Mutations in a nanobody modelled against a bacterial helix-turn-helix protein

Target, a DNA-binding HTH domain-containing protein: MLAEGRSGISSGPLDDIPAMDTVISDHIRRVLGFTKGRVHGKCGAADILRMNPSTLRYRMDKLGLTYGKNYRK

Starting nanobody, numbered sequentially along the chain: QVQLQESGGGVVGPGGSLRLACAFSGRTDGFIAAAWFRQTPGEERDFVAAISRDSTDGSYGDFVEGRFTITRDNAKNTVNLQMNFLKPEDTADYYCAALFREPSGYFETYWGQGTQVTVSS

A model of the two together, with the target as the first chain:
């Protein structure tokens, strides 16, 4: 069975509309994958996302995302 | 589809120099940033250097101490890492990564397979 279309597969109308926090988390997570958790500095996650580093860290904390020294240890 | 191929690794004596290249092929529009990481067995990947589409200056990990320079050559679709004054502790597999904006609007990271740098002492 191919699970790609079934991982998180919709079983009703609300499953087709991801929550805003899910969309935001996925967007940030993709950038963190590239930076390997670096947040501040040139080419860090905040720089790439065009955000203030403190604001981004606050958002990531609220979203439960891992970053910085604790990223994928 | 973007493919990355590293080259330029090898064996060098202490104080020597090597120039790594990371060539992008396939689709090349949407480039956002590129980076070099390095890894020794049993350790996490360390950040070495990064450069963005919008900047001519790179950023570097602290251990670089001014010895390495990252540059872009947009005509050749390459990102290069000039490594000078190499030390035995620079011995590692060096990986290139590139961040692209896909046509869908999402970001995607592509990785090369790595190139070995060995500094024998």
């Amino acid at each position: 069975m191919l699970a790609e279309g079934r991982s998180g597969i919709s079983s009703g109308p609300l499953d087709d509309i991801p929550a805003m926090d899910t969309v935001i988390s996925d967007h940030i997570r993709r950038v963190l994958g590239f930076t390997k958790g670096r947040v501040h500095g040139k080419c860090g996650a905040a720089d790439i996302l065009r955000m203030n580093p403190s604001t981004l860290r606050y958002r990531m904390d609220k979203l439960g995302l891992t970053y910085g020294k604790n990223y994928r240890k | 589809q973007v493919q990355l191929q590293e080259s330029g690794g090898g064996v060098v004596g202490p104080g020597g120099s090597l120039r790594l290249a990371c060539a992008f092929s396939g689709r090349t529009d949407g480039f956002i940033a590129a980076a070099w990481f390095r890894q020794t067995p049993g350790e996490e990947r360390d950040f070495v250097a990064a450069i963005s589409r919008d900047s001519t200056d790179g950023s570097y990990g602290d251990f670089v101490e001014g010895r390495f320079t990252i540059t872009r050559d947009n005509a050749k679709n390459t990102v290069n890492l000039q490594m000078n004054f190499l030390k035995p502790e620079d011995t590692a597999d060096y990986y290139c990564a590139a961040l692209f904006r896909e046509p869908s609007g999402y970001f995607e990271t592509y990785w090369g397979q790595g190139t070995q740098v060995t500094v024998s002492s």

The site comprised helical target residues (His27, Arg30, Val31, Gly33, Phe34, Thr35, Asp47, Ile48) and largely basic loop residues (Lys36, Arg38, Lys42, Cys43, Tyr71, Arg72, Lys73). All structures and changes in binding described here were predicted, and none was measured. Each mutant was made from, and compared with, the reference: the best design so far, initially the starting nanobody.

A33F/F107K replaced Ala33 in CDR1, which lay against target Phe34, and Phe107 in CDR3, which touched target His27 and Val31 and hydrogen-bonded through its backbone to Arg30. Predicted affinity fell sharply, and the complex could not be modelled reliably. Crowding at 33 or charge on a nonpolar contact at 107 could have been responsible.

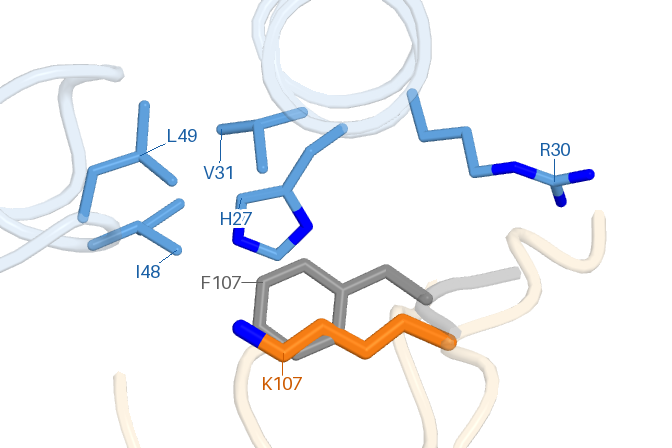
F107K overlaid on the reference pose near target His27, Arg30 and Val31, with the old side chain gray, the new one orange and target residues blue. Only one of the repeated predictions is pictured each time, with dashes for its possible hydrogen bonds; the text counts only contacts that most of the models share.

A98G/L99S shortened two CDR3 residues: Ala98 grazed target Phe34, while Leu99 rested on both Phe34 and Ile48. The mutant ranked far worse. Ser99 no longer reached Ile48, and binder Phe107 shifted from His27 toward Arg30 and Phe34. Lost hydrophobic packing was a likely cause, although glycine may also have loosened the loop.

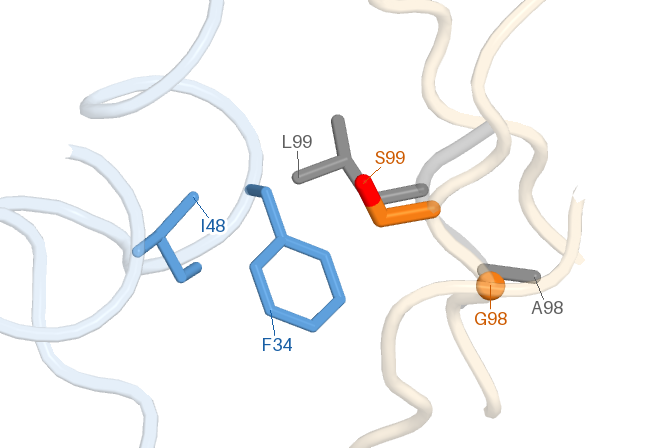
L99S and A98G beside target Phe34 and Ile48.

A35K/R53H changed Ala35 in CDR1, another neighbour of target Phe34, and Arg53 in CDR2, which sat near the like-charged target Arg50. Computed binding went down. His53 made no lasting contact. Lys35 hydrogen-bonded to the Phe34 backbone, but binder Phe37, Phe47 and Ala97 lost their packing on Lys36, Arg38 and Phe34, respectively, suggesting that the longer chain pushed the surfaces apart.

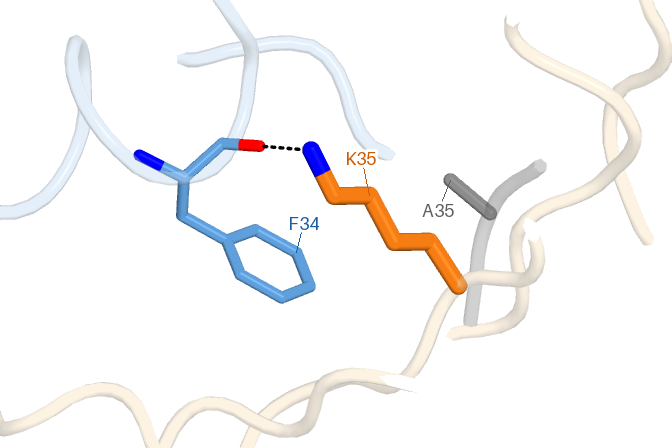
A35K beside target Phe34.

In Y106R/T109F, the original CDR3 residues had leaned on target Arg30 (Tyr106) and Phe34 (Thr109). Predicted affinity was lower. Arg106 lay against Arg30 despite their shared charge, Phe109 covered Gly33 and Phe34, and the backbone hydrogen bond from binder Phe107 disappeared. Either mutation might have displaced the loop.

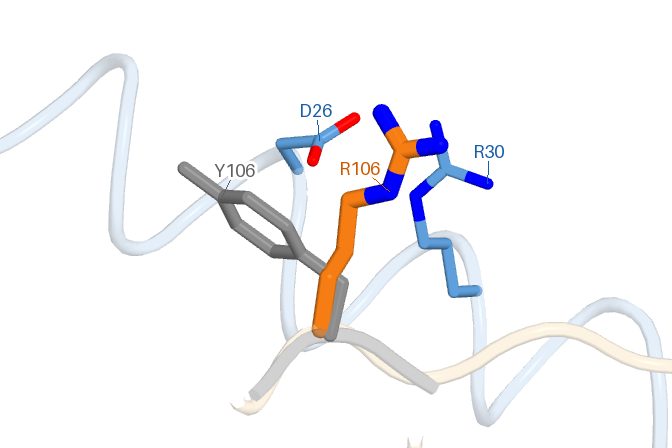
Y106R near target Asp26 and Arg30.

I32A/F107R trimmed Ile32 in CDR1, at the edge of target Ile48, and replaced the Phe107 ring lying over His27 and Val31. The pair was predicted to be severely damaging, and no dependable binding mode emerged. A positive charge at 107 was again a plausible culprit, though again it was not tested alone.

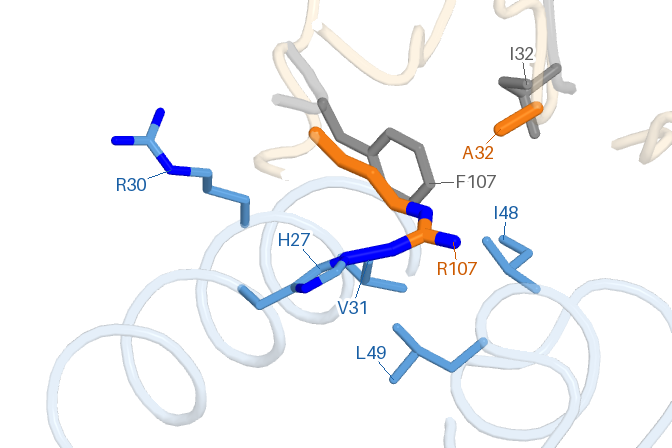
F107R and I32A near target His27, Arg30, Val31 and Ile48.

L99N exchanged the leucine spanning target Phe34 and Ile48 for a polar residue of similar size. Computed binding dropped steeply, and the nanobody's placement became uncertain. This single mutation showed the importance of Leu99, probably because an amide is costly to bury against nonpolar groups.

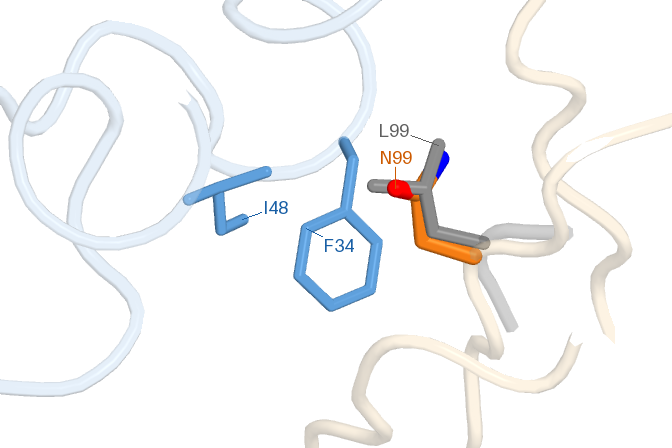
L99N beside target Phe34 and Ile48.

D57R reversed the charge of a CDR2 residue that only brushed target Lys42. It was predicted to be tolerated, with essentially no change in binding. Arg57 remained just as peripheral, which probably explained why its charge mattered little.

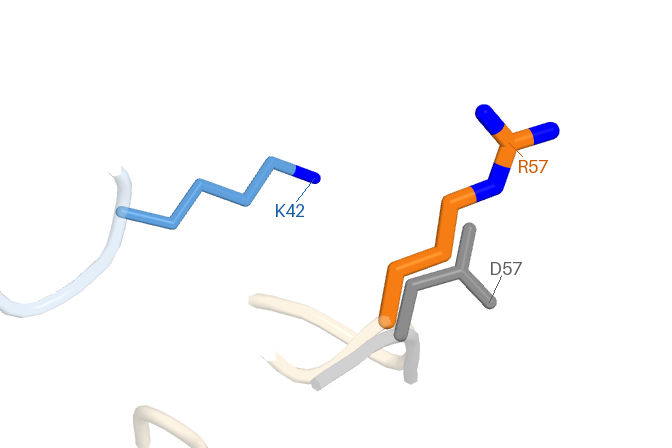
D57R near target Lys42.

F107Y added a hydroxyl to the ring contacting target His27 and Val31. The mutant ranked about level with the reference. Tyr107 kept both contacts and the backbone hydrogen bond to Arg30, so the hydroxyl appeared neither to help nor to interfere.

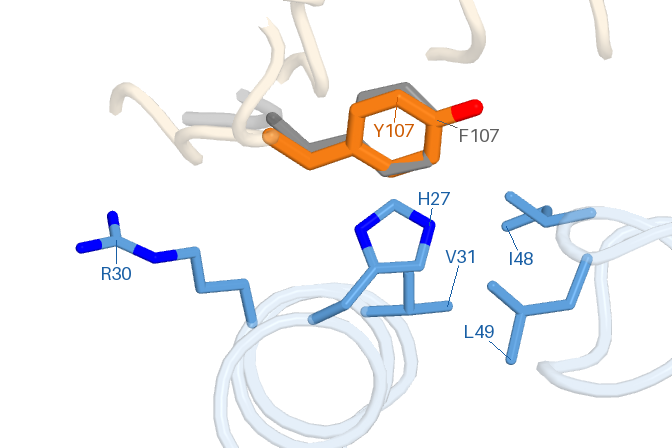
F107Y near target His27, Arg30 and Val31.

A35M/Y106H altered Ala35, next to target Phe34, and Tyr106, against Arg30. Predicted affinity fell. Both new residues kept the same partners, so the contacts offered no explanation, although this was another unfavorable mutant with a longer side chain at 35.

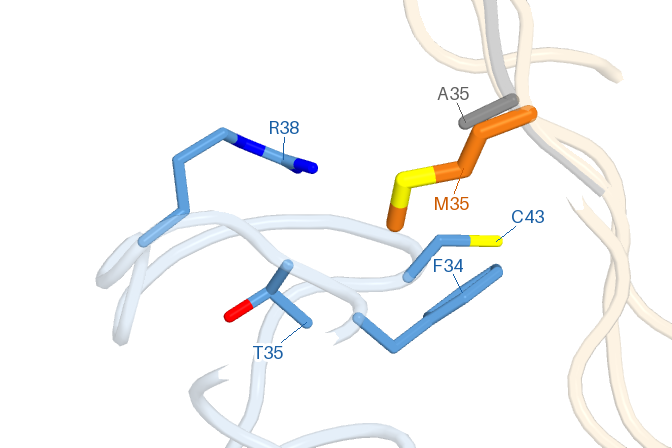
A35M near target Phe34, Thr35, Arg38 and Cys43.

S55H/D57Q changed two CDR2 residues on the fringe of target Lys42. Computed binding stayed about the same. His55 settled against Lys42 and hydrogen-bonded to Asp47, while Gln57 remained marginal. The added contacts may have been too exposed to solvent to contribute much.

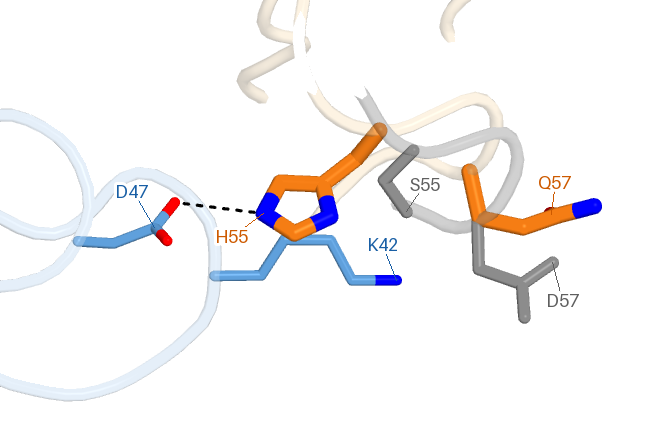
S55H and D57Q near target Lys42 and Asp47.

Y106R was then made alone, removing the tyrosine that rested on target Arg30. It was predicted to be advantageous and became the reference. Arg106 lay near the like-charged Arg30, so the contacts did not explain the gain. The result did implicate T109F in the earlier decline of Y106R/T109F.

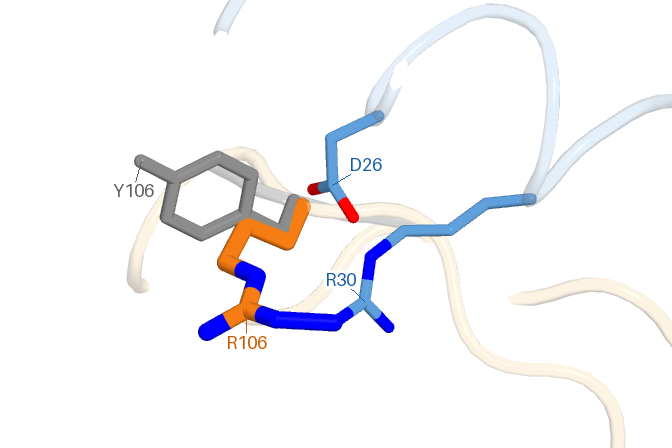
Y106R alone, near target Asp26 and Arg30.

S59W/T109I replaced Ser59 in CDR2, which touched target Lys42 and hydrogen-bonded to its backbone, and Thr109, which adjoined Phe34. The mutant ranked far worse and had no reliable docked position. Both mutations added bulk and removed a hydroxyl, and either could have disrupted a close fit.

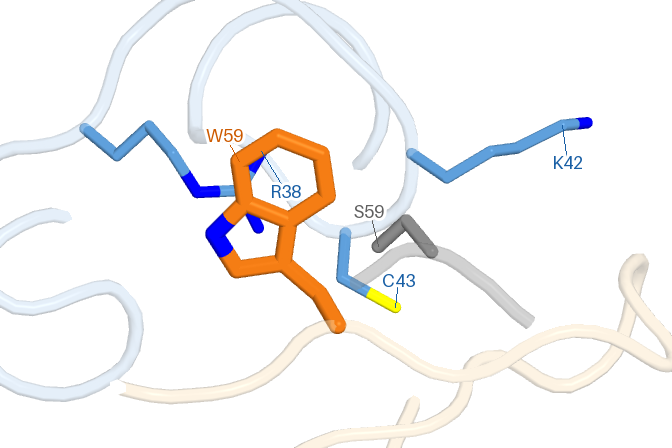
S59W near target Arg38, Lys42 and Cys43.

A33L/E108W enlarged Ala33, against target Phe34, and removed the salt bridge between Glu108 in CDR3 and target Arg30. Predicted affinity was much lower, with no trustworthy model of the complex. Crowding near Phe34 and loss of the charge pair were both possible causes.

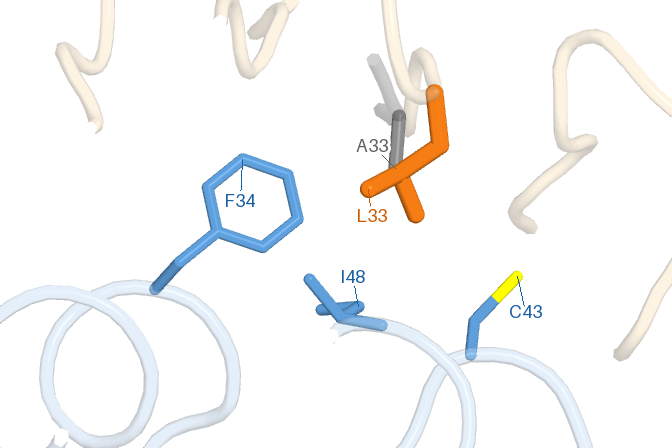
A33L near target Phe34, Cys43 and Ile48.

R106S/F107Y changed Arg106, near target Arg30, and Phe107, which in this reference touched Ile48 as well as His27 and Val31. Computed binding went down. Both new residues contacted Arg30, and Tyr107 lost Ile48. Because F107Y had been neutral earlier, removal of Arg106 was the likelier cause.

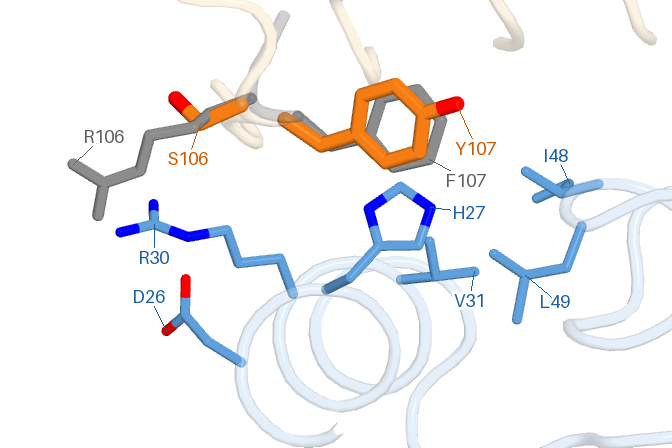
F107Y and R106S near target Asp26, His27, Arg30, Val31 and Ile48.

S59P/L99Q removed the serine bonded to the target Lys42 backbone and the leucine covering Phe34 and Ile48. The combination was predicted to be highly damaging, and the binding mode was unresolved. A polar residue at 99 could have sufficed, as with L99N, leaving the effect of Pro59 unknown.

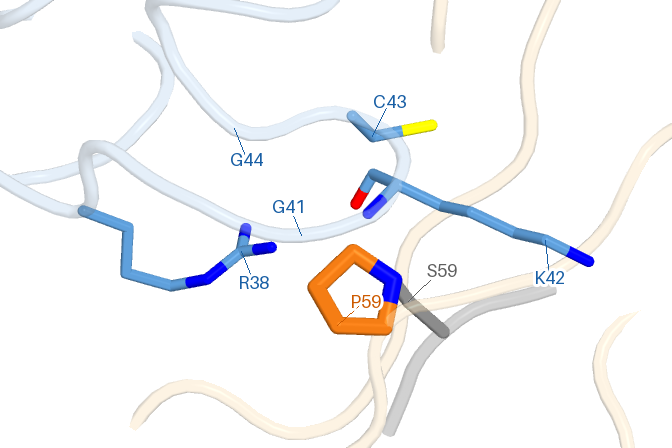
S59P overlaid on the reference pose near target Arg38, Lys42 and Cys43.

T56S/F107P altered Thr56 in CDR2, which had no stable target contact, and Phe107, with its contacts to His27, Val31 and Ile48 and its backbone bond to Arg30. Predicted affinity rose, and both mutations entered the reference. Ser56 stayed clear of the target. Pro107 lost the hydrogen bond and Ile48 but nestled against His27, Arg30 and Val31. Proline may have stiffened CDR3 while keeping a nonpolar surface, although its effect was not isolated.

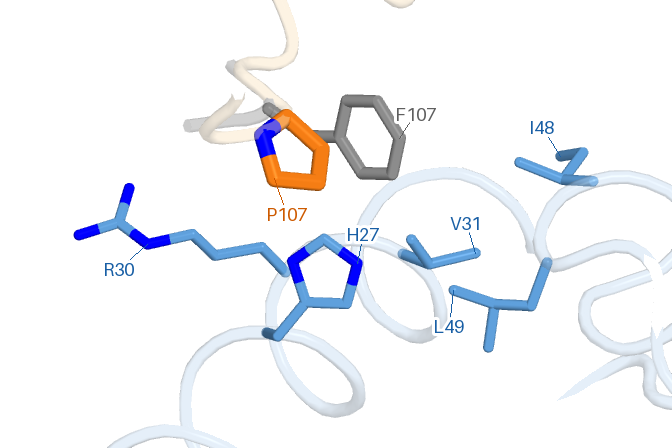
F107P near target His27, Arg30, Val31 and Ile48.

S52R/A97G changed Ser52 in CDR2, which hardly reached target Cys43, and Ala97 in CDR3, which abutted Phe34. The mutant ranked better and became the reference. Arg52 lay along Cys43 and formed a salt bridge with Asp47, while Gly97 retained only slight contact with Phe34. Binder framework Arg45 also gained packing on Lys36 and a hydrogen bond to the Lys73 backbone. The salt bridge was a plausible source of the gain, but glycine may also have allowed a closer fit.

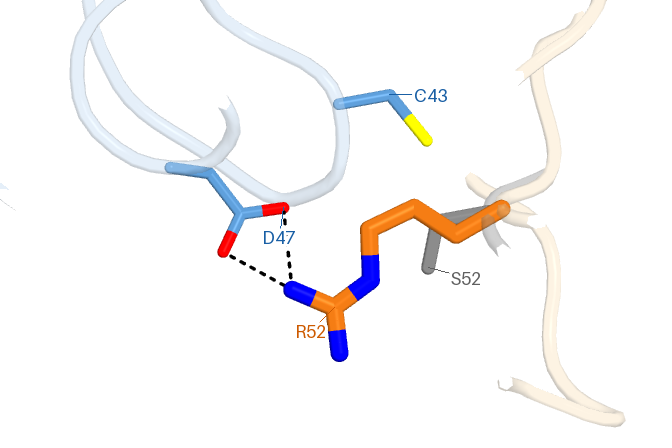
S52R beside target Cys43 and Asp47.

This last reference was the best design overall. It carried S52R, T56S, A97G, Y106R and F107P, had a confidently modelled interface and ranked far better than the starting nanobody.

Final nanobody: QVQLQESGGGVVGPGGSLRLACAFSGRTDGFIAAAWFRQTPGEERDFVAAIRRDSSDGSYGDFVEGRFTITRDNAKNTVNLQMNFLKPEDTADYYCGALFREPSGRPETYWGQGTQVTVSS

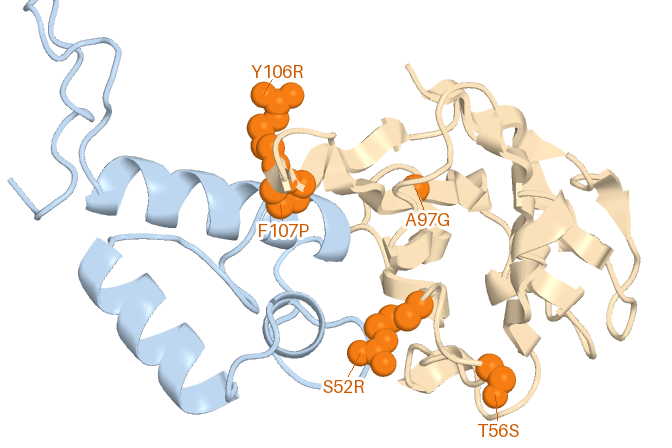
The final complex, with the target pale blue, the nanobody pale orange and side chains differing from the start shown as orange spheres.

Taken together, the predictions favored a close, nonpolar fit around target Phe34, with leucine at binder position 99 also reaching Ile48 and small residues at 33, 35, 97 and 109. Over target His27 and Val31, position 107 suited an aromatic ring or proline, and the best design had proline. Position 106 favored arginine, for reasons the contacts left unclear.

Around this core, the favored design paired binder Arg52 with target Asp47 and Glu108 with Arg30, and kept Ser59 bonded to the Lys42 backbone. Its framework contributed Phe37 and Trp111 against target Lys36, Phe47 against Arg38, and a salt bridge from Glu44 to Arg72, none tested by mutation. Positions 55 and 57 appeared permissive. The predictions argued most clearly against a polar residue at 99 and, on the weaker evidence of double mutants, against bulk at 33, 35, 59 or 109, positive charge at 107 and loss of Glu108.